# Fitting a Helical Minibinder to Ribonuclease VapC

How does a small protein grip a surface where greasy side chains lie among charged and polar ones? Covering nonpolar atoms releases water favorably, but burying a polar group costs energy unless it finds a new partner. This is the problem posed by our target, ribonuclease VapC from the Terrabacteria group.

Target sequence: MILPDINLLLYAHFSEFAQHGEARRWWQELLGGREPFGMPWSVSIGFLRLTTHPSKLTMPLTLEQAVVVVESWLSHPHVSALQPGSQHLSVLAEVLTAAGRGGNVVPDAHIAALAIEHDAEVHTNDRDFARFPGLRWSNPLQILA

Starting binder, 63 residues: MKMSKKEKKKRKKEKEKLLKKAMIIYYYIKEIIKKGGGASPKEVFELMFELLDLWQEAQKLAQ

Predicted complex (target, then binder):
Amino acid sequence: MILPDINLLLYAHFSEFAQHGEARRWWQELLGGREPFGMPWSVSIGFLRLTTHPSKLTMPLTLEQAVVVVESWLSHPHVSALQPGSQHLSVLAEVLTAAGRGGNVVPDAHIAALAIEHDAEVHTNDRDFARFPGLRWSNPLQILA
Amino acid sequence: MKMSKKEKKKRKKEKEKLLKKAMIIYYYIKEIIKKGGGASPKEVFELMFELLDLWQEAQKLAQ
Repeated sequence: MILPDINLLLYAHFSEFAQHGEARRWWQELLGGREPFGMPWSVSIGFLRLTTHPSKLTMPLTLEQAVVVVESWLSHPHVSALQPGSQHLSVLAEVLTAAGRGGNVVPDAHIAALAIEHDAEVHTNDRDFARFPGLRWSNPLQILA
Repeated sequence: MKMSKKEKKKRKKEKEKLLKKAMIIYYYIKEIIKKGGGASPKEVFELMFELLDLWQEAQKLAQ
């Protein structure tokens, strides 16, 4: 199971990012394949929030536009919306302890904890995910370059 | 801005063309999602990328 980071999804959907071309190819290839996706609700909600925010993108989406993008993801037969399991807080606490600090690390640690719970690999270009020992992650954009 | 009146009118017409094309694609995507199997998932995402490109291009012309 692959768990995509919100940054790669933003890059894939918006041409204002330098990484757009590589991320769009990654997204198309991944959706054209047979790999199961785990789509965290925190990623879908974060996408809705960031893409409709007037100060986060040069050209923000309307609410209707942003919702149809997420709707297109969740309509894919190999995409599952991921939810925290009963062990999520215990896994999250271990991941945060290993990272050494909370604050702005907590959203990444939540993603790491979801991936550990669901035996998923995180796809991200954010090297900060290396701070979570035991997490399977890779940068798919470096592979495609 | 320092754009001429003729340039502003041209941009408005181009924006309207892009938004009309985007609306056709948007409703086609909504129909595909609603029916749950008429087109491949790959085709849905190809159309979504085109739709996003049209929306973003139209927004550039509005600025």

All structures and binding outcomes here are computed, not measured. Each mutant is built on and compared with the baseline, the best design so far.

## Along both binder helices

Q: What is the expected outcome of M48F with D53Q, both in helix 2?

A: Binding is likely impaired relative to the starting design. One mutation adds a ring and the other removes a charge, but neither design docks convincingly, so contacts offer no explanation. We keep the start.

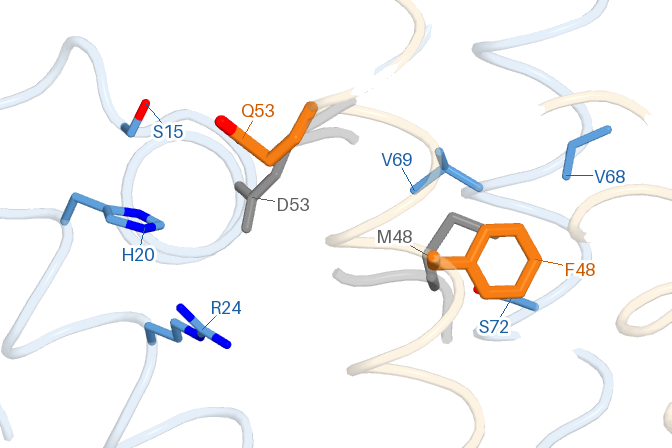
M48F and D53Q near target R24, V68 and S72, with old side chains gray, new ones orange and target residues blue. These views use one predicted model apiece and draw its polar contacts as dashes; a bond that most other predictions lack is treated as absent in the text.

Q: Is M23Q with Q56N better, worse or the same?

A: Better, the model predicts, and a defined binding mode emerges. In helix 2, N56 hydrogen-bonds to target S15 and the backbone of H13 and S15, while resting against F14. Q23, in helix 1, finds no lasting partner. The short amide plausibly anchors the binder, though neither mutation is tested alone. This pair becomes the baseline.

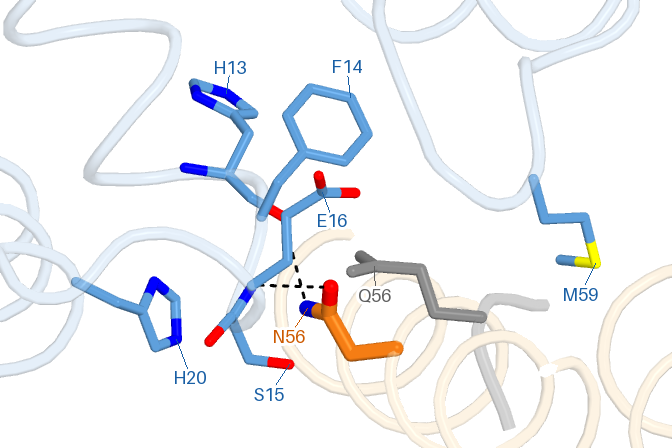
Q56N beside target H13, F14 and S15.

Q: How is binding affected by Y26R with Q59T?

A: Very negatively, in the prediction. Binder Y26 lies against target E64 and V68, and binder Q59 against target M59; after mutation, the model cannot place the binder reliably. Arginine might seem a natural partner for glutamate, but losing the ring's cover of valine, or shortening residue 59, may cost more. Both are dropped.

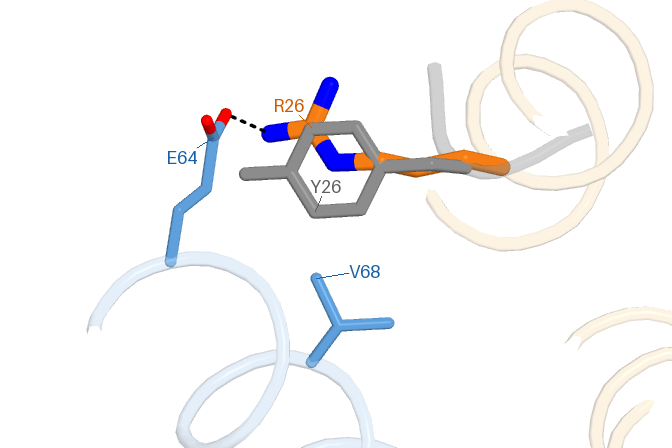
Y26R with target E64 and V68.

## Around target H13 and Q65

Q: Which should bind more strongly, L52F or the baseline?

A: The mutant appears far stronger. In helix 2, leucine reaches only target H13, whereas phenylalanine also meets F14 and V69, probably filling this largely nonpolar patch more fully. Elsewhere, binder K30 gains a salt bridge to target E64, although binder M48 loses target V68. L52F is carried forward.

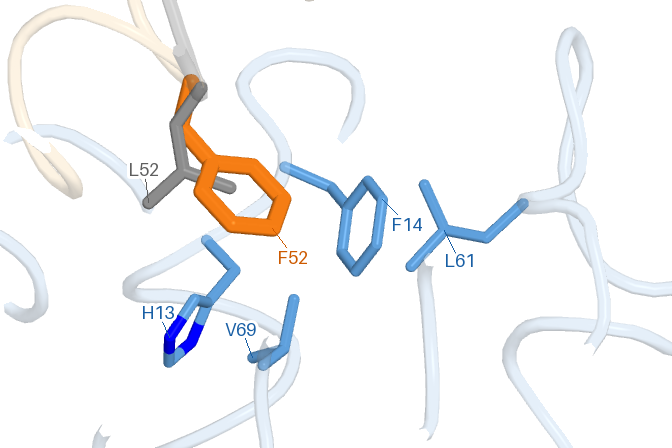
L52F among target H13, F14, L61 and V69.

Q: Should we expect N56Y to boost binding?

A: No, expect a steep decline. The binder no longer settles into a reliable position, and asparagine's hydrogen bonds to target H13 and S15 go with it. A bulky phenol presumably cannot reproduce the amide's close fit to the backbone. N56 stays.

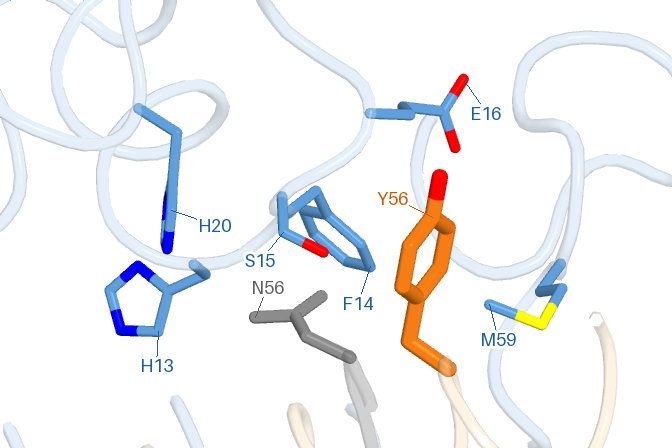
N56Y beside target H13, F14 and S15.

Q: What outcome is expected for Y26I with L51F?

A: Binding is likely improved. Isoleucine preserves tyrosine's contacts with target Q65 and V68. In helix 2, F51 reaches target L61 and Q65, where leucine has no steady contact, and binder Q23 now hydrogen-bonds to target E64 and Q65. Binder I33 and M48 loosen from target S72. The added packing and hydrogen bonds may explain the gain, which belongs to the pair. Both enter the baseline.

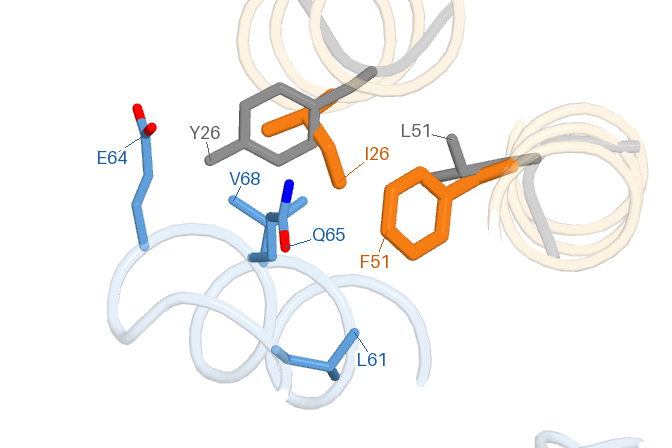
Y26I and L51F with target L61, E64, Q65 and V68.

Q: Does combining F45W, F52Y and Q59N make binding better, worse or the same?

A: Worse, by prediction, despite new contacts. Binder W45 adds target H76 to L31 and G32, and binder N59 hydrogen-bonds to target E16. Y52 hydrogen-bonds to target H13 but loses F14 and L61. Its hydroxyl may suit that greasy patch poorly, though any of these mutations could be responsible. None is kept.

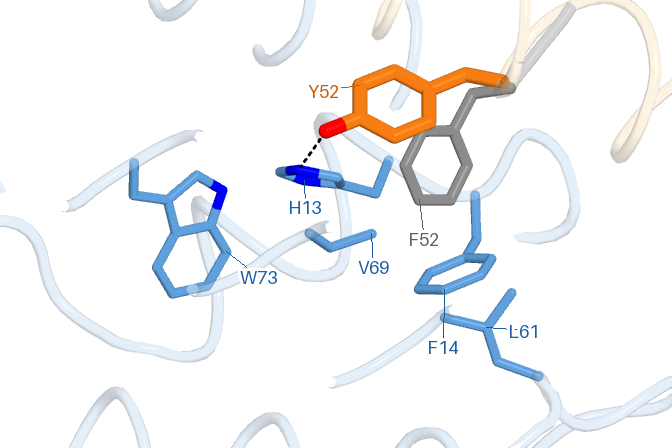
F52Y among target H13, F14, L61 and V69.

Q: How does binding respond to M48Q with F52I?

A: It hardly changes in the model. Glutamine, like methionine, only grazes target W27, L31, S72 and W73. Isoleucine keeps target H13 but gives up F14, L61 and V69. New contacts elsewhere, including binder I33 with target S75, may compensate, so the ring at 52 appears replaceable in this setting. The baseline stands.

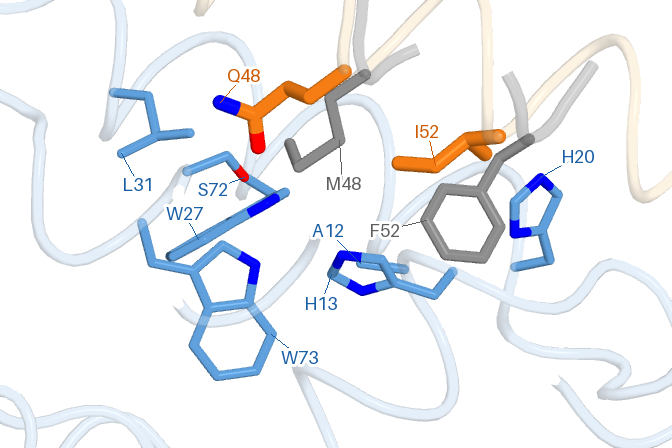
F52I and M48Q with target H13, W27, L31, S72 and W73.

## Around the rim

Q: How does A62V rank against the baseline?

A: They look equivalent in predicted binding. Near the binder's C-terminus, valine reaches target T58 and M59, which alanine does not hold, and binder L19 also meets target M59. These peripheral contacts may bury too little to matter. The baseline is unchanged.

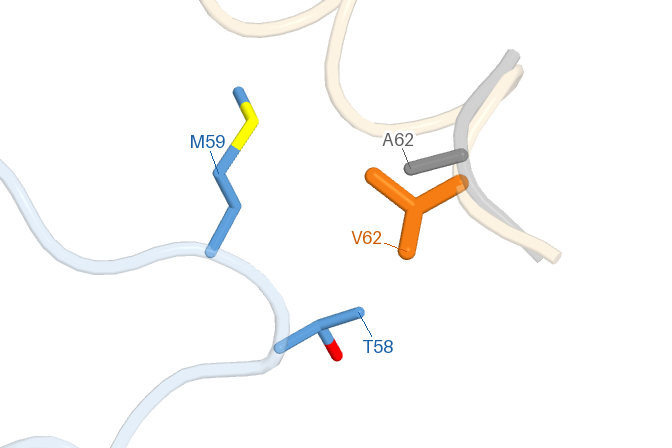
A62V beside target T58 and M59.

Q: Is D53E likely to strengthen binding?

A: No, expect essentially no change. Either acid in helix 2 forms a salt bridge with target R24, whose flexible side chain can presumably accommodate the extra methylene. Binder N56 loses a hydrogen bond to target S15 without evident cost. We retain D53.

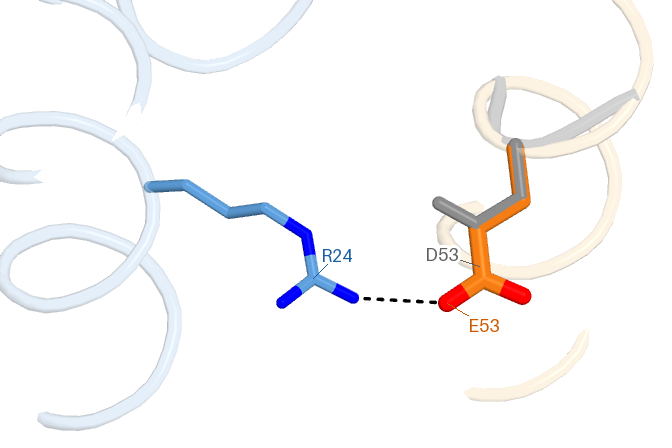
D53E with target R24.

Q: What should we expect from I26V with F45L?

A: Binding is likely comparable to the baseline. V26 keeps target V68 and trades Q65 for E64; L45 keeps target L31 and trades G32 for H76. Smaller hydrophobic side chains seem able to cover much the same ground. Neither is adopted.

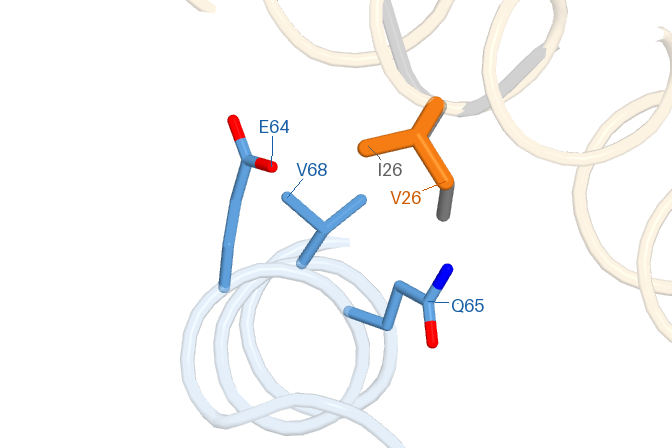
I26V with target E64, Q65 and V68.

## Across the target's helical face

Q: Is M48H with A58I better, worse or the same?

A: About the same, computationally. Histidine replaces methionine's glancing contacts with hydrogen bonds to target H13, W27 and S72. Binder I58 sits more firmly against target M59 than alanine does, while binder W55 loses target P60. The new hydrogen bonds may only repay the cost of shedding water. The baseline holds.

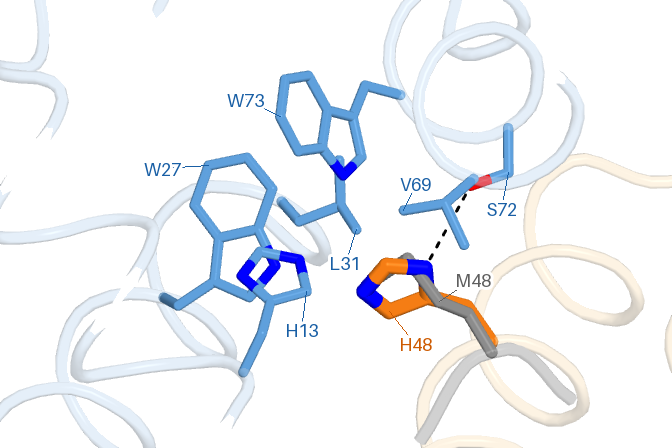
M48H among target H13, W27 and S72.

Q: What happens to binding with I26T, F51S and K60P together?

A: It is predicted to suffer. T26 still meets target Q65 and V68, but S51 abandons L61 and Q65, and binder Q23 loses its hydrogen bonds. Proline gives up lysine's faint contact with target S15 and may distort helix 2. Lost packing and helix strain are both plausible causes. We discard this mutant.

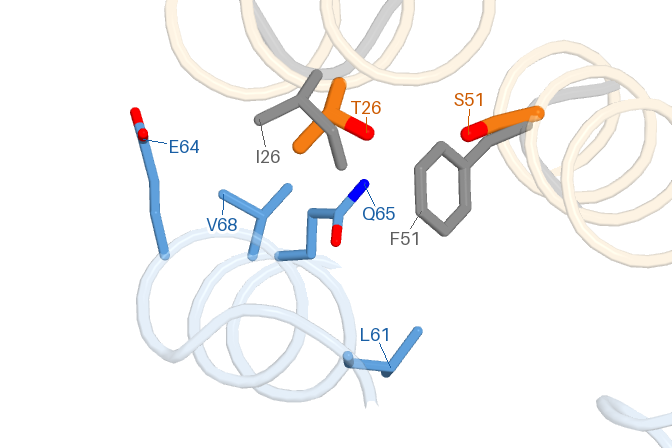
I26T and F51S with target L61, E64, Q65 and V68.

Q: Which should hold the target more tightly, F49E or the baseline?

A: Neither; the predictions look equivalent. In helix 2, phenylalanine spreads across target R24, W27, Q28 and L31. Glutamate leaves W27 and L31 but forms a salt bridge with R24 and a hydrogen bond with Q28. Polar pairing apparently offsets the lost packing. F49 remains.

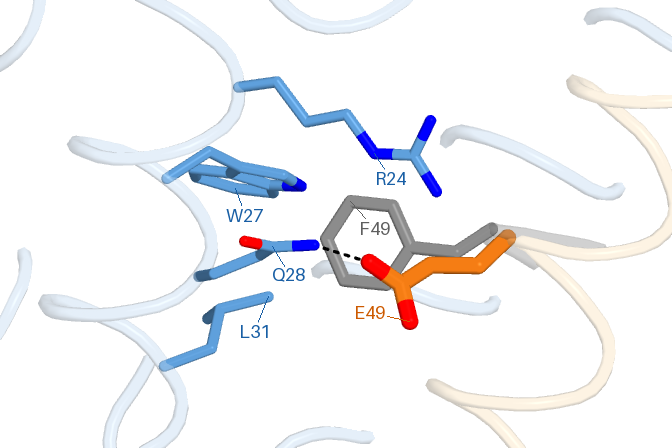
F49E with target R24, W27, Q28 and L31.

## Toward the target's H76 loop

Q: Should A39K with M48G give a boost?

A: No, expect little change. K39, in the binder's connecting loop, brushes target S75, where alanine has no steady contact. Glycine removes methionine's light contacts. Binder G38 and S40 gain hydrogen bonds to target S75 and S72, while binder P41 loses target P77. The loop may compensate, or M48 may contribute little. Neither mutation is kept.

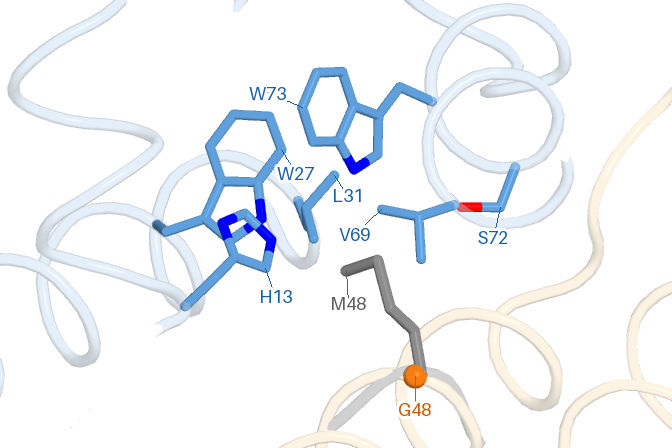
M48G with target W27, L31, S72 and W73.

Q: What is the expected outcome of E43R, F45R and A62V together?

A: Binding is likely improved. R45 preserves phenylalanine's contacts with target L31 and G32, then adds packing and a hydrogen bond at H76, which also bonds to the backbone of binder P41. Arginine offers both a nonpolar stem and a polar tip. Residue 43 has no steady contact before or after, and V62 again meets target T58 and M59. Since A62V alone makes little difference, the arginines probably contribute, perhaps partly through overall charge. All are kept.

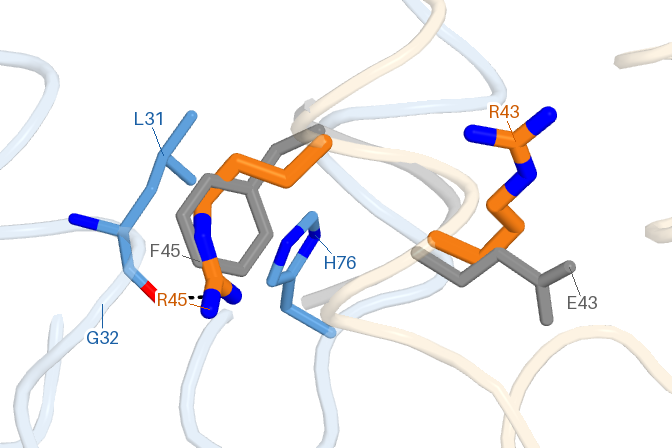
F45R and E43R with target L31, G32 and H76.

## What this target asks of a binder

The best design carries M23Q, Y26I, E43R, F45R, L51F, L52F, Q56N and A62V. It docks confidently in the model and is predicted to bind far better than the start.

Final binder: MKMSKKEKKKRKKEKEKLLKKAQIIIYYIKEIIKKGGGASPKRVRELMFEFFDLWNEAQKLVQ

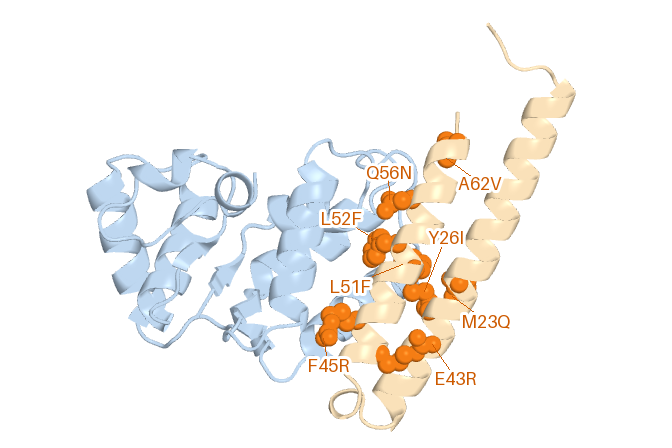
The final complex, with the target pale blue, the binder pale orange and side chains that differ from the start as orange spheres.

The predictions favor a nonpolar core on helix 2. Binder F51, F52 and W55 together cover target F14, L61, V69 and their neighbors. Phenylalanine at 52 has the clearest individual support, although isoleucine is tolerated in a later combination. Beside this core, position 56 favors a small amide that can bond to the target backbone at H13 and S15.

On helix 1, the favored arrangement places a hydrophobic residue at 26 over target V68, with binder Q23 and K30 supplying polar partners for target E64 and Q65. At the edges, it pairs either acid at 53 with target R24, and arginine at 45 with target H76. Positions 48 and 49 accept quite different chemistries.

The predictions argue against tyrosine at 56. They also disfavor combinations containing arginine or threonine at 26, serine at 51, tyrosine at 52, shorter side chains at 59 or proline at 60, though individual blame is unresolved. Extra contacts alone do not ensure stronger predicted binding.